Minibinder design against the ribosomal processing cysteine protease Prp

Target, Prp from the Terrabacteria group (possibly a single domain of the protein): MINIKKKKNVITISGHANYRDKDDIVCASVSSIMYTSVNALLRFDEKSIEYMDDGNTVTIKVNKDDDITNTLIINMLSLFNELALKYKKNINFEMEEE

Starting binder, 67 residues in three helices: DKFFDDFKKAFKKFADFLKKKGDDDEEIEKLFEELEELFEKAAKNEDVEAIIEANREILKMILKFES

Folding the sequences together gives this model.
Amino acid sequence: MINIKKKKNVITISGHANYRDKDDIVCASVSSIMYTSVNALLRFDEKSIEYMDDGNTVTIKVNKDDDITNTLIINMLSLFNELALKYKKNINFEMEEE
Amino acid sequence: DKFFDDFKKAFKKFADFLKKKGDDDEEIEKLFEELEELFEKAAKNEDVEAIIEANREILKMILKFES
């Protein structure tokens, strides 16, 4: 099961380990959206986010509050929410209000 | 850079999985290559709207993959 959580300015994605099972499609979907969003954020401004991957949990800390950064983060989270609605047994998506 | 390389690896696994289920191997592969190029170009040009649209296209492909 993939757990995606947003607490204030920190987004965590856990269960992003390299699965070799038939459930890889859900993991690949989340990874594709996460990597392209992170790539875009860092190319616009390397200080927009901090990215950490310890092998089990990806942590994205949003450090800038500007239109470009917020738009890319909101877009990524919106896509994660759509995936979670489709794959309710495979993805847990939680957003906590600041 | 490395995040785009990681995207290409994850995206390729997804494309390979779709090819196993579909008869449109060549069309799927070509579409994935076009999306990879679109993302790289949009990111280099810092085109936020193009990146958003490309992400939406990826999501559409993923959601069509329902069993």
């Amino acid at each position: 099961m993939i757990n995606i959580k947003k607490k204030k300015n920190v987004i965590t994605i856990s269960g992003h380990a390299n699965y070799r099972d038939k459930d890889d499609i859900v993991c690949a979907s989340v990874s594709s959206i996460m990597y392209t969003s992170v790539n875009a954020l860092l190319r616009f401004d390397e200080k927009s986010i901090e990215y950490m991957d310890d092998g089990n949990t990806v942590t994205i800390k949003v450090n800038k509050d500007d239109d470009i950064t917020n738009t890319l983060i909101i877009n990524m989270l919106s896509l994660f929410n759509e995936l979670a609605l489709k794959y309710k047994k495979n993805i847990n998506f939680e957003m906590e209000e600041e | 850079d490395k995040f785009f390389d990681d995207f290409k690896k994850a995206f390729k696994k997804f494309a390979d999985f779709l090819k196993k289920k579909g008869d449109d191997d060549e069309e799927i592969e070509k579409l994935f290559e076009e999306l990879e190029e679109l993302f790289e170009k949009a990111a280099k040009n810092e085109d936020v709207e193009a990146i958003i649209e490309a992400n939406r296209e990826i999501l559409k492909m993923i959601l069509k993959f329902e069993s």

The site is a mostly helical face of Prp, comprising the stretch from Asp23 to Phe44, the strand residue Tyr51, and a second stretch from Ile68 to Tyr87. All structures and outcomes here are computed, and none rests on a binding measurement. Each step changes the template, meaning the best design so far, and is judged against it. Changes always refer to binder residues.

The first step is p.Phe39Ser, in binder helix 2. The starting design cannot be placed on Prp with confidence, so Phe39 has no known partners. For this variant, predicted affinity relative to the template falls. Its placement is uncertain too. Replacing a large aromatic group with a small polar one may remove packing within the binder or against Prp, and the template keeps Phe39.

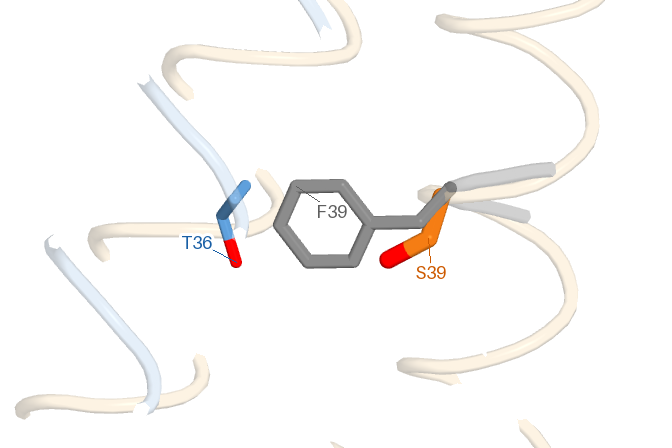
The p.Phe39Ser change near Prp Thr36, with the old side chain in gray, the new one in orange and target residues in blue. In every panel, a dashed line is a polar contact in that particular model; the text follows the consensus of the predictions, so the two can differ.

Next comes p.Phe3Tyr + p.Ala10Arg, both in helix 1 and neither with established contacts. The variant is predicted to bind Prp less avidly than the template. It adds a hydroxyl to one side chain and bulk and charge to the other, but without a reliable model of the complex neither can be singled out. Both are dropped.

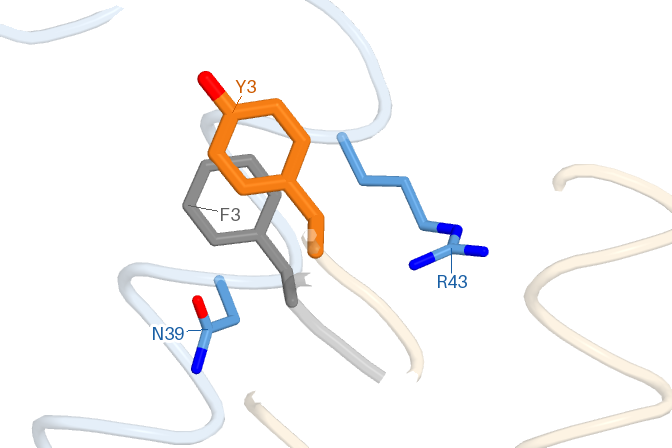
The p.Phe3Tyr change with Prp Asn39 and Arg43, the old binder overlaid on the new pose.

The change p.Arg56Tyr puts an aromatic ring in place of a positive charge in helix 3, where the arginine's partners are unknown. The variant's predicted affinity probably sinks below the template's. The binding mode remains unresolved, so no contact explains the result. Arg56 stays.

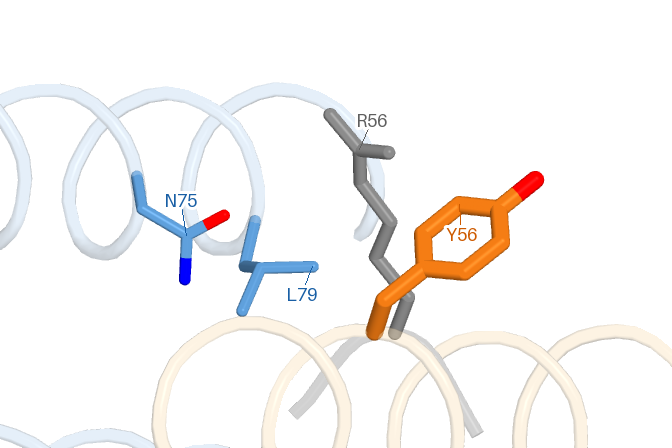
The p.Arg56Tyr change with Prp Asn75 and Leu79.

Also in helix 3, p.Ile52Leu + p.Leu59Val reshapes one aliphatic side chain and shortens another, again with no dependable contacts to start from. Computed affinity falls relative to the template. The variant also lacks a trustworthy placement. Poorer packing is possible at either position, and neither change is kept.

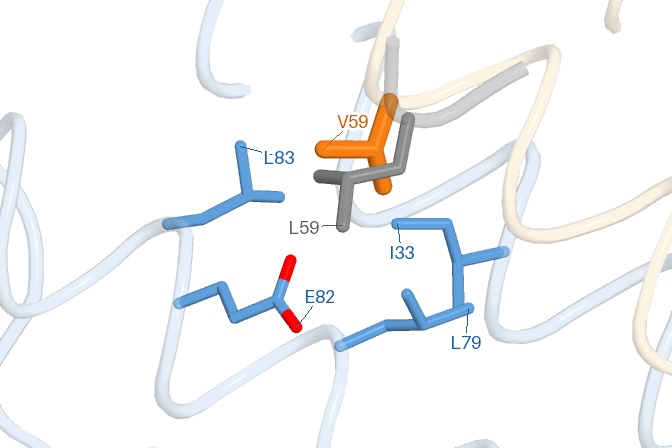
The p.Leu59Val change with Prp Ile33, Leu79, Glu82 and Leu83.

The change p.Phe3Trp enlarges the ring near the start of helix 1, whose partners are still undefined. This variant is expected to bind about as well as the template. A larger aromatic group appears tolerable, though that is weak evidence when neither design docks convincingly. The template is unchanged.

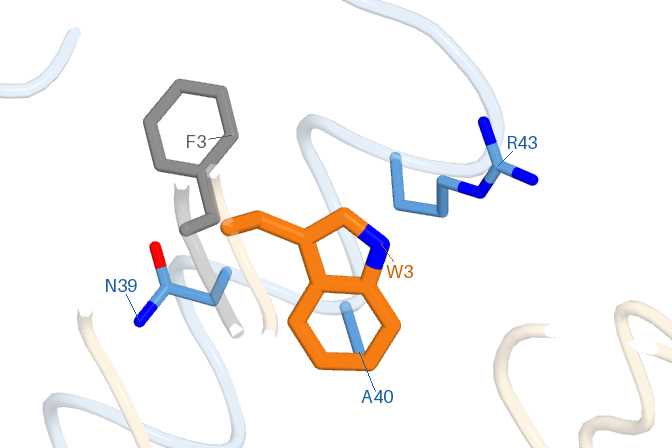
The p.Phe3Trp change with Prp Asn39, Ala40 and Arg43, the old binder overlaid on the new pose.

The pair p.Lys13Glu + p.Glu46Arg reverses a charge in helix 1 and another in the loop between helices 2 and 3. Neither old residue has assignable contacts. Predicted affinity probably rises above the template's, and the complex now has a credible pose. Binder Arg46 lies against Prp Phe44 and hydrogen bonds to its backbone, while Glu13 makes no consistent contact. Arginine may suit this spot because its long chain can cover a ring while its tip reaches a carbonyl, but the changes are not tested apart. Both enter the template.

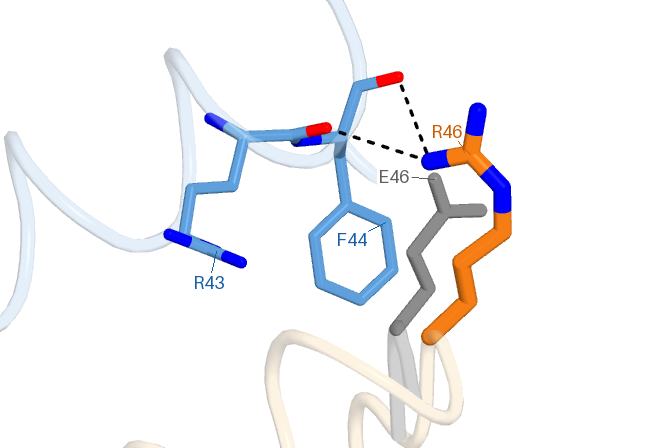
The p.Glu46Arg change with Prp Arg43 and Phe44.

In helix 3, p.Leu63Ile alters a residue that rests on Prp Lys86. Predicted affinity relative to the template stays level. Isoleucine rests on the same lysine, suggesting that either shape can cover its hydrocarbon stem. Leu63 remains.

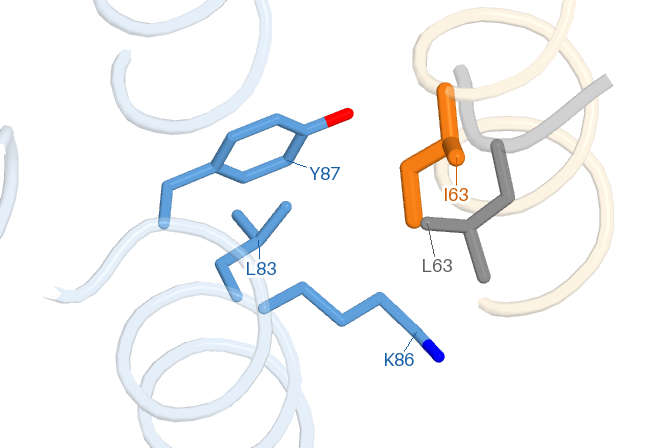
The p.Leu63Ile change with Prp Leu83, Lys86 and Tyr87.

The next step is p.Ala43Leu + p.Asn55Gln. Binder Ala43, in helix 2, touches Prp Arg43. Binder Asn55, in helix 3, hydrogen bonds to Prp Thr36 and Ser37 and touches Leu79. The variant is predicted to bind more avidly than the template. Leu43 now reaches Prp Ala40 as well as Arg43. Gln55 keeps the bonds to Thr36 and Ser37, adds one to Prp Asn75, and packs against Thr36 in place of Leu79. Elsewhere, binder Leu59 moves from Prp Leu79 and Glu82 to Ser29 and Ile33, Leu63 gains Prp Leu83, and Phe17 loses Prp Ile25. The longer amide plausibly bridges the target's helices while the leucine fills space, though their shares cannot be separated. Both are carried forward.

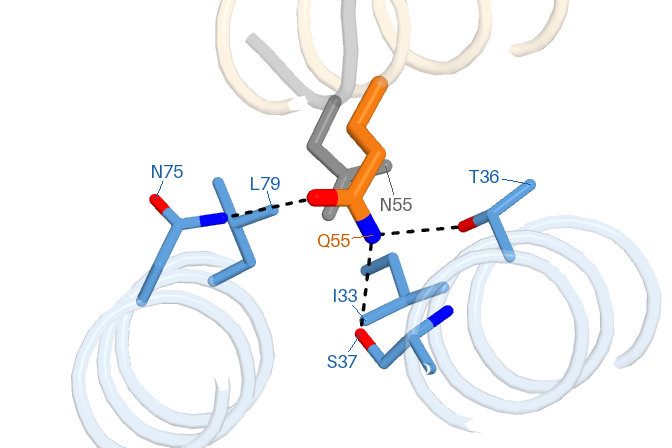
The p.Asn55Gln change with Prp Ile33, Thr36, Ser37, Asn75 and Leu79.

With p.Phe3Asn + p.Asp47Leu, the old residues are binder Phe3, which sits against Prp Tyr35, Val38, Asn39 and Tyr51, and the loop residue Asp47, which only grazes Prp Phe44. Predicted affinity probably sinks far below the template's, and the variant can no longer be placed reliably. Removing a ring from a largely hydrophobic patch is the likelier cause, although losing the aspartate could also unsettle the loop. Both changes are discarded.

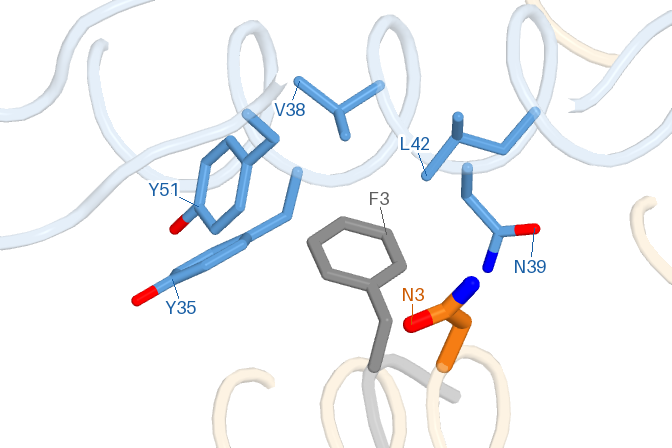
The p.Phe3Asn change with Prp Tyr35, Val38, Asn39, Leu42 and Tyr51, the variant overlaid on the earlier design's pose.

The pair p.Phe4Val + p.Glu66Gly trims both ends of the binder. Phe4 touches Prp Asn39, while Glu66 forms a salt bridge with Prp Lys86 and both packs against and hydrogen bonds to Tyr87. Computed affinity stays level with the template. Val4 just brushes Prp Asn39 and Arg43, and Gly66 bonds to Tyr87 through its backbone. Binder Leu18 gains Prp Ile25, Gln55 and Leu59 regain Leu79, and Leu43 and Leu59 give up other packing. The salt bridge may be dispensable, or its loss may be offset by these shifts. The template stays as it is.

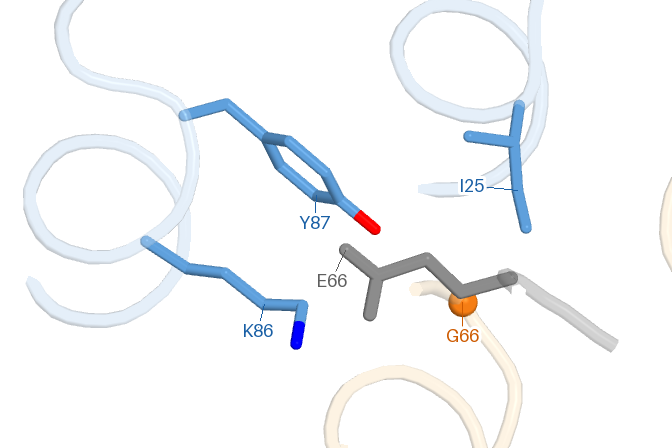
The p.Glu66Gly change with Prp Ile25, Lys86 and Tyr87.

At the start of helix 3, p.Val48Leu lengthens a residue nestled among Prp Phe44, Ile68, Thr71 and Leu72. The variant is expected to bind more avidly than the template. Leucine has the same neighbors, so its extra carbon presumably fills this mostly nonpolar pocket better. Helix 1 also gains contacts, with binder Phe3 bonding through its backbone to Prp Asn39, Ala10 meeting Ser31 and Phe17 meeting Ile25. Binder Arg46 loses its bond to Prp Phe44, and Leu59 leaves Ser29 and Ile33. Leu48 joins the template.

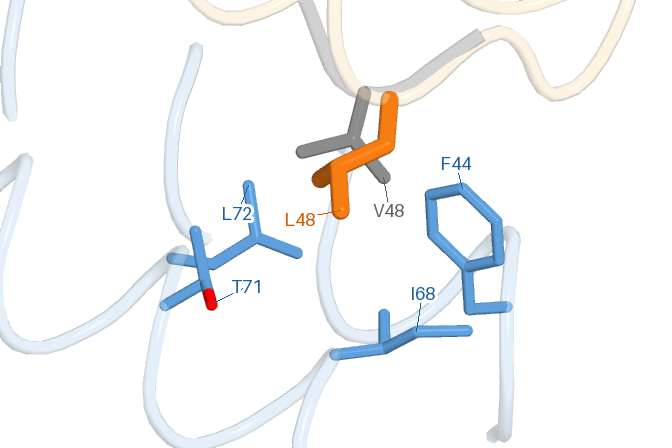
The p.Val48Leu change with Prp Phe44, Ile68, Thr71 and Leu72.

The step p.Phe17Glu + p.Leu48Glu replaces Phe17 in helix 1, which lies on Prp Ile25, and Leu48 in the pocket just described. Predicted affinity probably sinks below the template's. Glu17 ends up near the like charge of Prp Asp23. Glu48 touches and hydrogen bonds to Prp Thr71 but loses Phe44, Ile68 and Leu72, and binder Lys44 and Arg46 lose contacts with Prp Arg43. Repulsion and lost hydrophobic packing could each contribute, and neither change is kept.

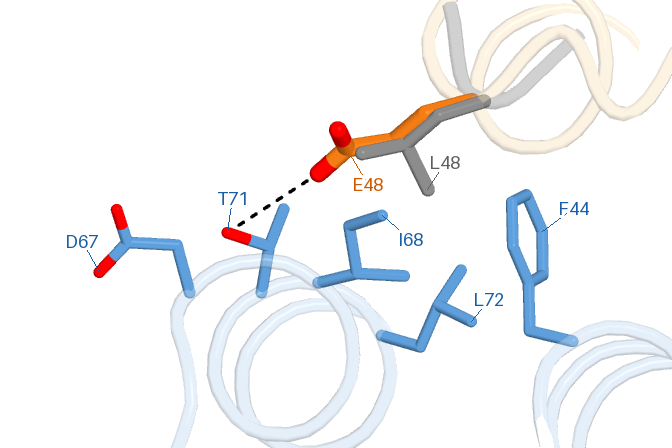
The p.Leu48Glu change with Prp Phe44, Asp67, Ile68, Thr71 and Leu72.

The change p.Leu48Lys places the opposite charge, on its own, where leucine meets Prp Phe44, Ile68, Thr71 and Leu72. Predicted affinity relative to the template falls. Lys48 forms a salt bridge with Prp Asp67 and still touches Ile68 and Thr71, but no longer Phe44 or Leu72. Other binder contacts reshuffle, with Ile51 picking up Prp Leu72 and Phe3, Ala10 and Phe39 each losing some packing. An ion pair apparently cannot repay the loss of a snug nonpolar fit, so Leu48 stays.

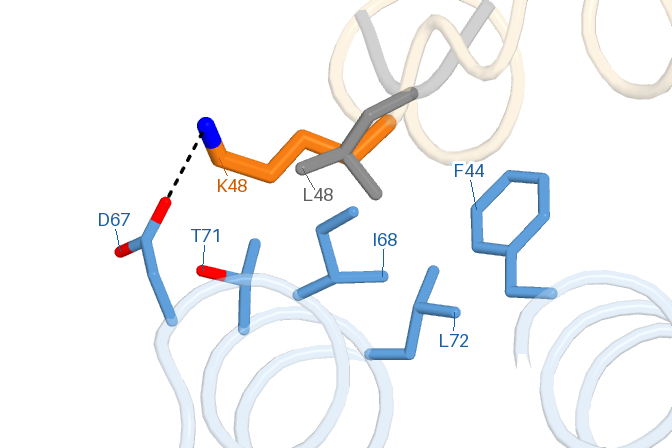
The p.Leu48Lys change with Prp Phe44, Asp67, Ile68, Thr71 and Leu72.

In helix 1, p.Asp6Glu + p.Glu13Asp exchanges acids of different length. Asp6 rests on Prp Tyr35, and Glu13 makes only glancing contact with Prp Arg20 and Ala28. The variant is predicted to bind about as well as the template. Glu6 still rests on Tyr35, Asp13 has no lasting partner, and binder Phe3 loses its backbone bond to Prp Asn39. Acid length seems to matter little here, and the pair is not adopted.

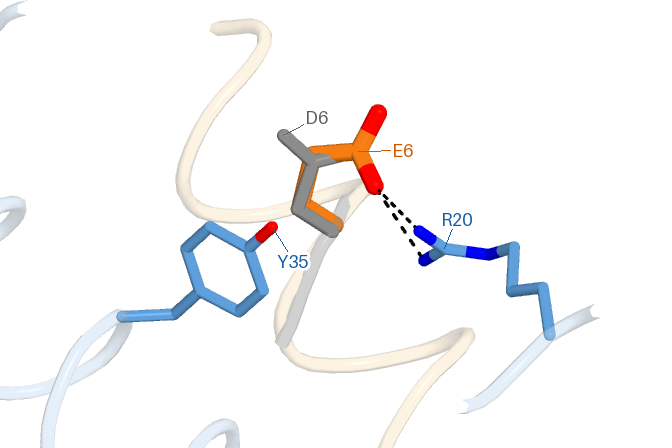
The p.Asp6Glu change with Prp Arg20 and Tyr35.

Further along helix 1, p.Phe14Leu replaces a ring that touches Prp Ile25. Predicted affinity probably rises far above the template's. Leu14 contacts both Ile25 and Ala28 of Prp, while binder Phe7 gains Prp Tyr35, and Ala10 and Phe11 gain Prp Ser32. The smaller, still hydrophobic side chain seems to let the whole helix settle against a surface of short residues. Leu14 is carried forward.

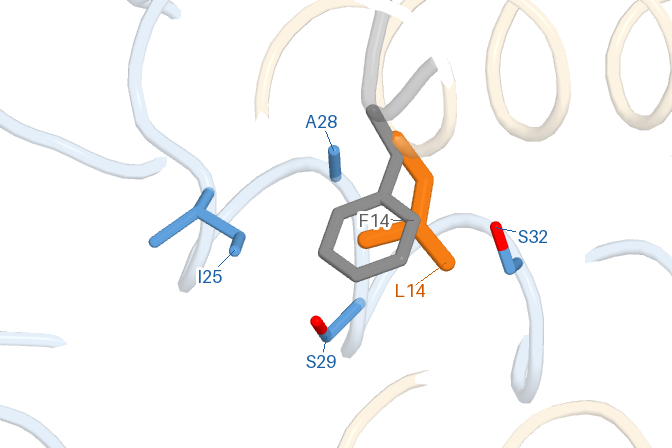
The p.Phe14Leu change with Prp Ile25, Ala28, Ser29 and Ser32.

The next pair is p.Phe4Val + p.Asp6Phe. In the current template, Phe4 lies against Prp Val38, Leu42 and Tyr51 and bonds through its backbone to Asn39, while Asp6 touches Prp Tyr35. Computed affinity rises relative to the template. Val4 keeps only the backbone bond, and Phe6 packs against Tyr35, with binder Phe3 covering the Val38, Leu42 and Tyr51 patch. A ring is plausibly a better neighbor for tyrosine than a carboxylate is. However, neither change is tested alone, so the credit belongs to the pair, which enters the template.

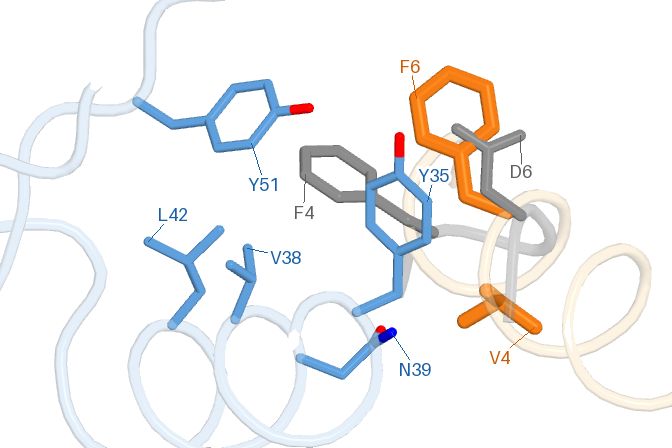
The p.Phe4Val + p.Asp6Phe changes with Prp Tyr35, Val38, Asn39, Leu42 and Tyr51.

The change p.Leu14Gln puts a polar side chain of similar size where leucine now touches Prp Ile25, Ala28 and Ser29. The variant is expected to bind far less avidly than the template. Gln14 hydrogen bonds to the backbone of Prp Ala28 but loses the leucine's packing, and binder Ala10 and Phe11 come away from Prp Ser32. New contacts elsewhere, including a salt bridge from binder Glu40 to Prp Arg43, do not compensate. Taken with the phenylalanine result, this suggests that position 14 needs both moderate size and nonpolar character. Leu14 stays.

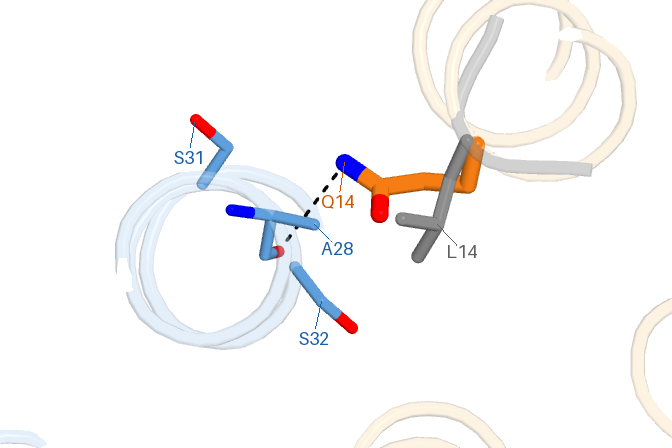
The p.Leu14Gln change with Prp Ala28, Ser31 and Ser32, the old binder overlaid on the new pose.

The best design carries p.Phe4Val + p.Asp6Phe + p.Lys13Glu + p.Phe14Leu + p.Ala43Leu + p.Glu46Arg + p.Val48Leu + p.Asn55Gln. It is predicted to bind far better than the starting design, and its interface is modelled with confidence.

Its sequence is: DKFVDFFKKAFKELADFLKKKGDDDEEIEKLFEELEELFEKALKNRDLEAIIEAQREILKMILKFES

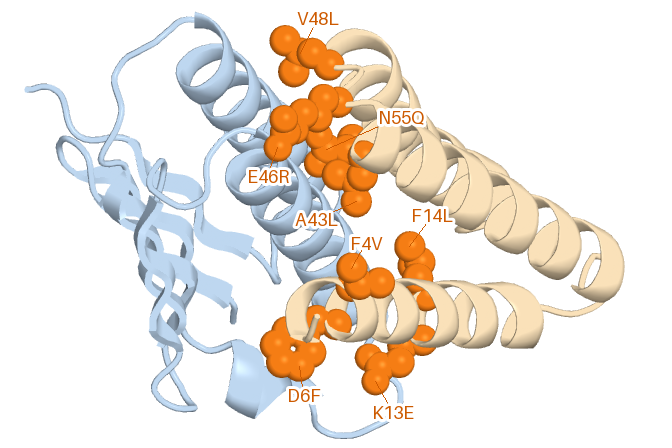
The whole final complex, with Prp in pale blue, the binder in pale orange and side chains that differ from the start as orange spheres.

The predictions favor a mainly hydrophobic binder face with a few well-placed polar groups. The clearest preferences, each shown by single changes, are for leucine at binder position 14, against Prp Ile25, Ala28 and Ser29, and at position 48, against Prp Phe44, Thr71 and Leu72. With less direct evidence, they favor aromatic rings at binder positions 3, 6 and 7 around Prp Tyr35, a small residue at 10 over Prp Ser31 and Ser32, and Phe39 and Leu43 around Prp Asn39.

The favored polar groups, both introduced alongside another change, are binder Gln55, linking Prp Thr36, Ser37 and Asn75, and binder Arg46, lying over Prp Arg43 and Phe44 despite the like charge nearby. Binder Arg56, paired with Prp Glu82 in the final model, also looks worth keeping, while positions 13, 63 and 66 appear more forgiving. The predictions argue against a bulky ring or a polar amide at binder position 14, a charge at 48, and probably a small polar residue at 3 or an acid at 17 near Prp Asp23. At positions 14 and 48, a new hydrogen bond or salt bridge is not predicted to make up for lost hydrophobic packing.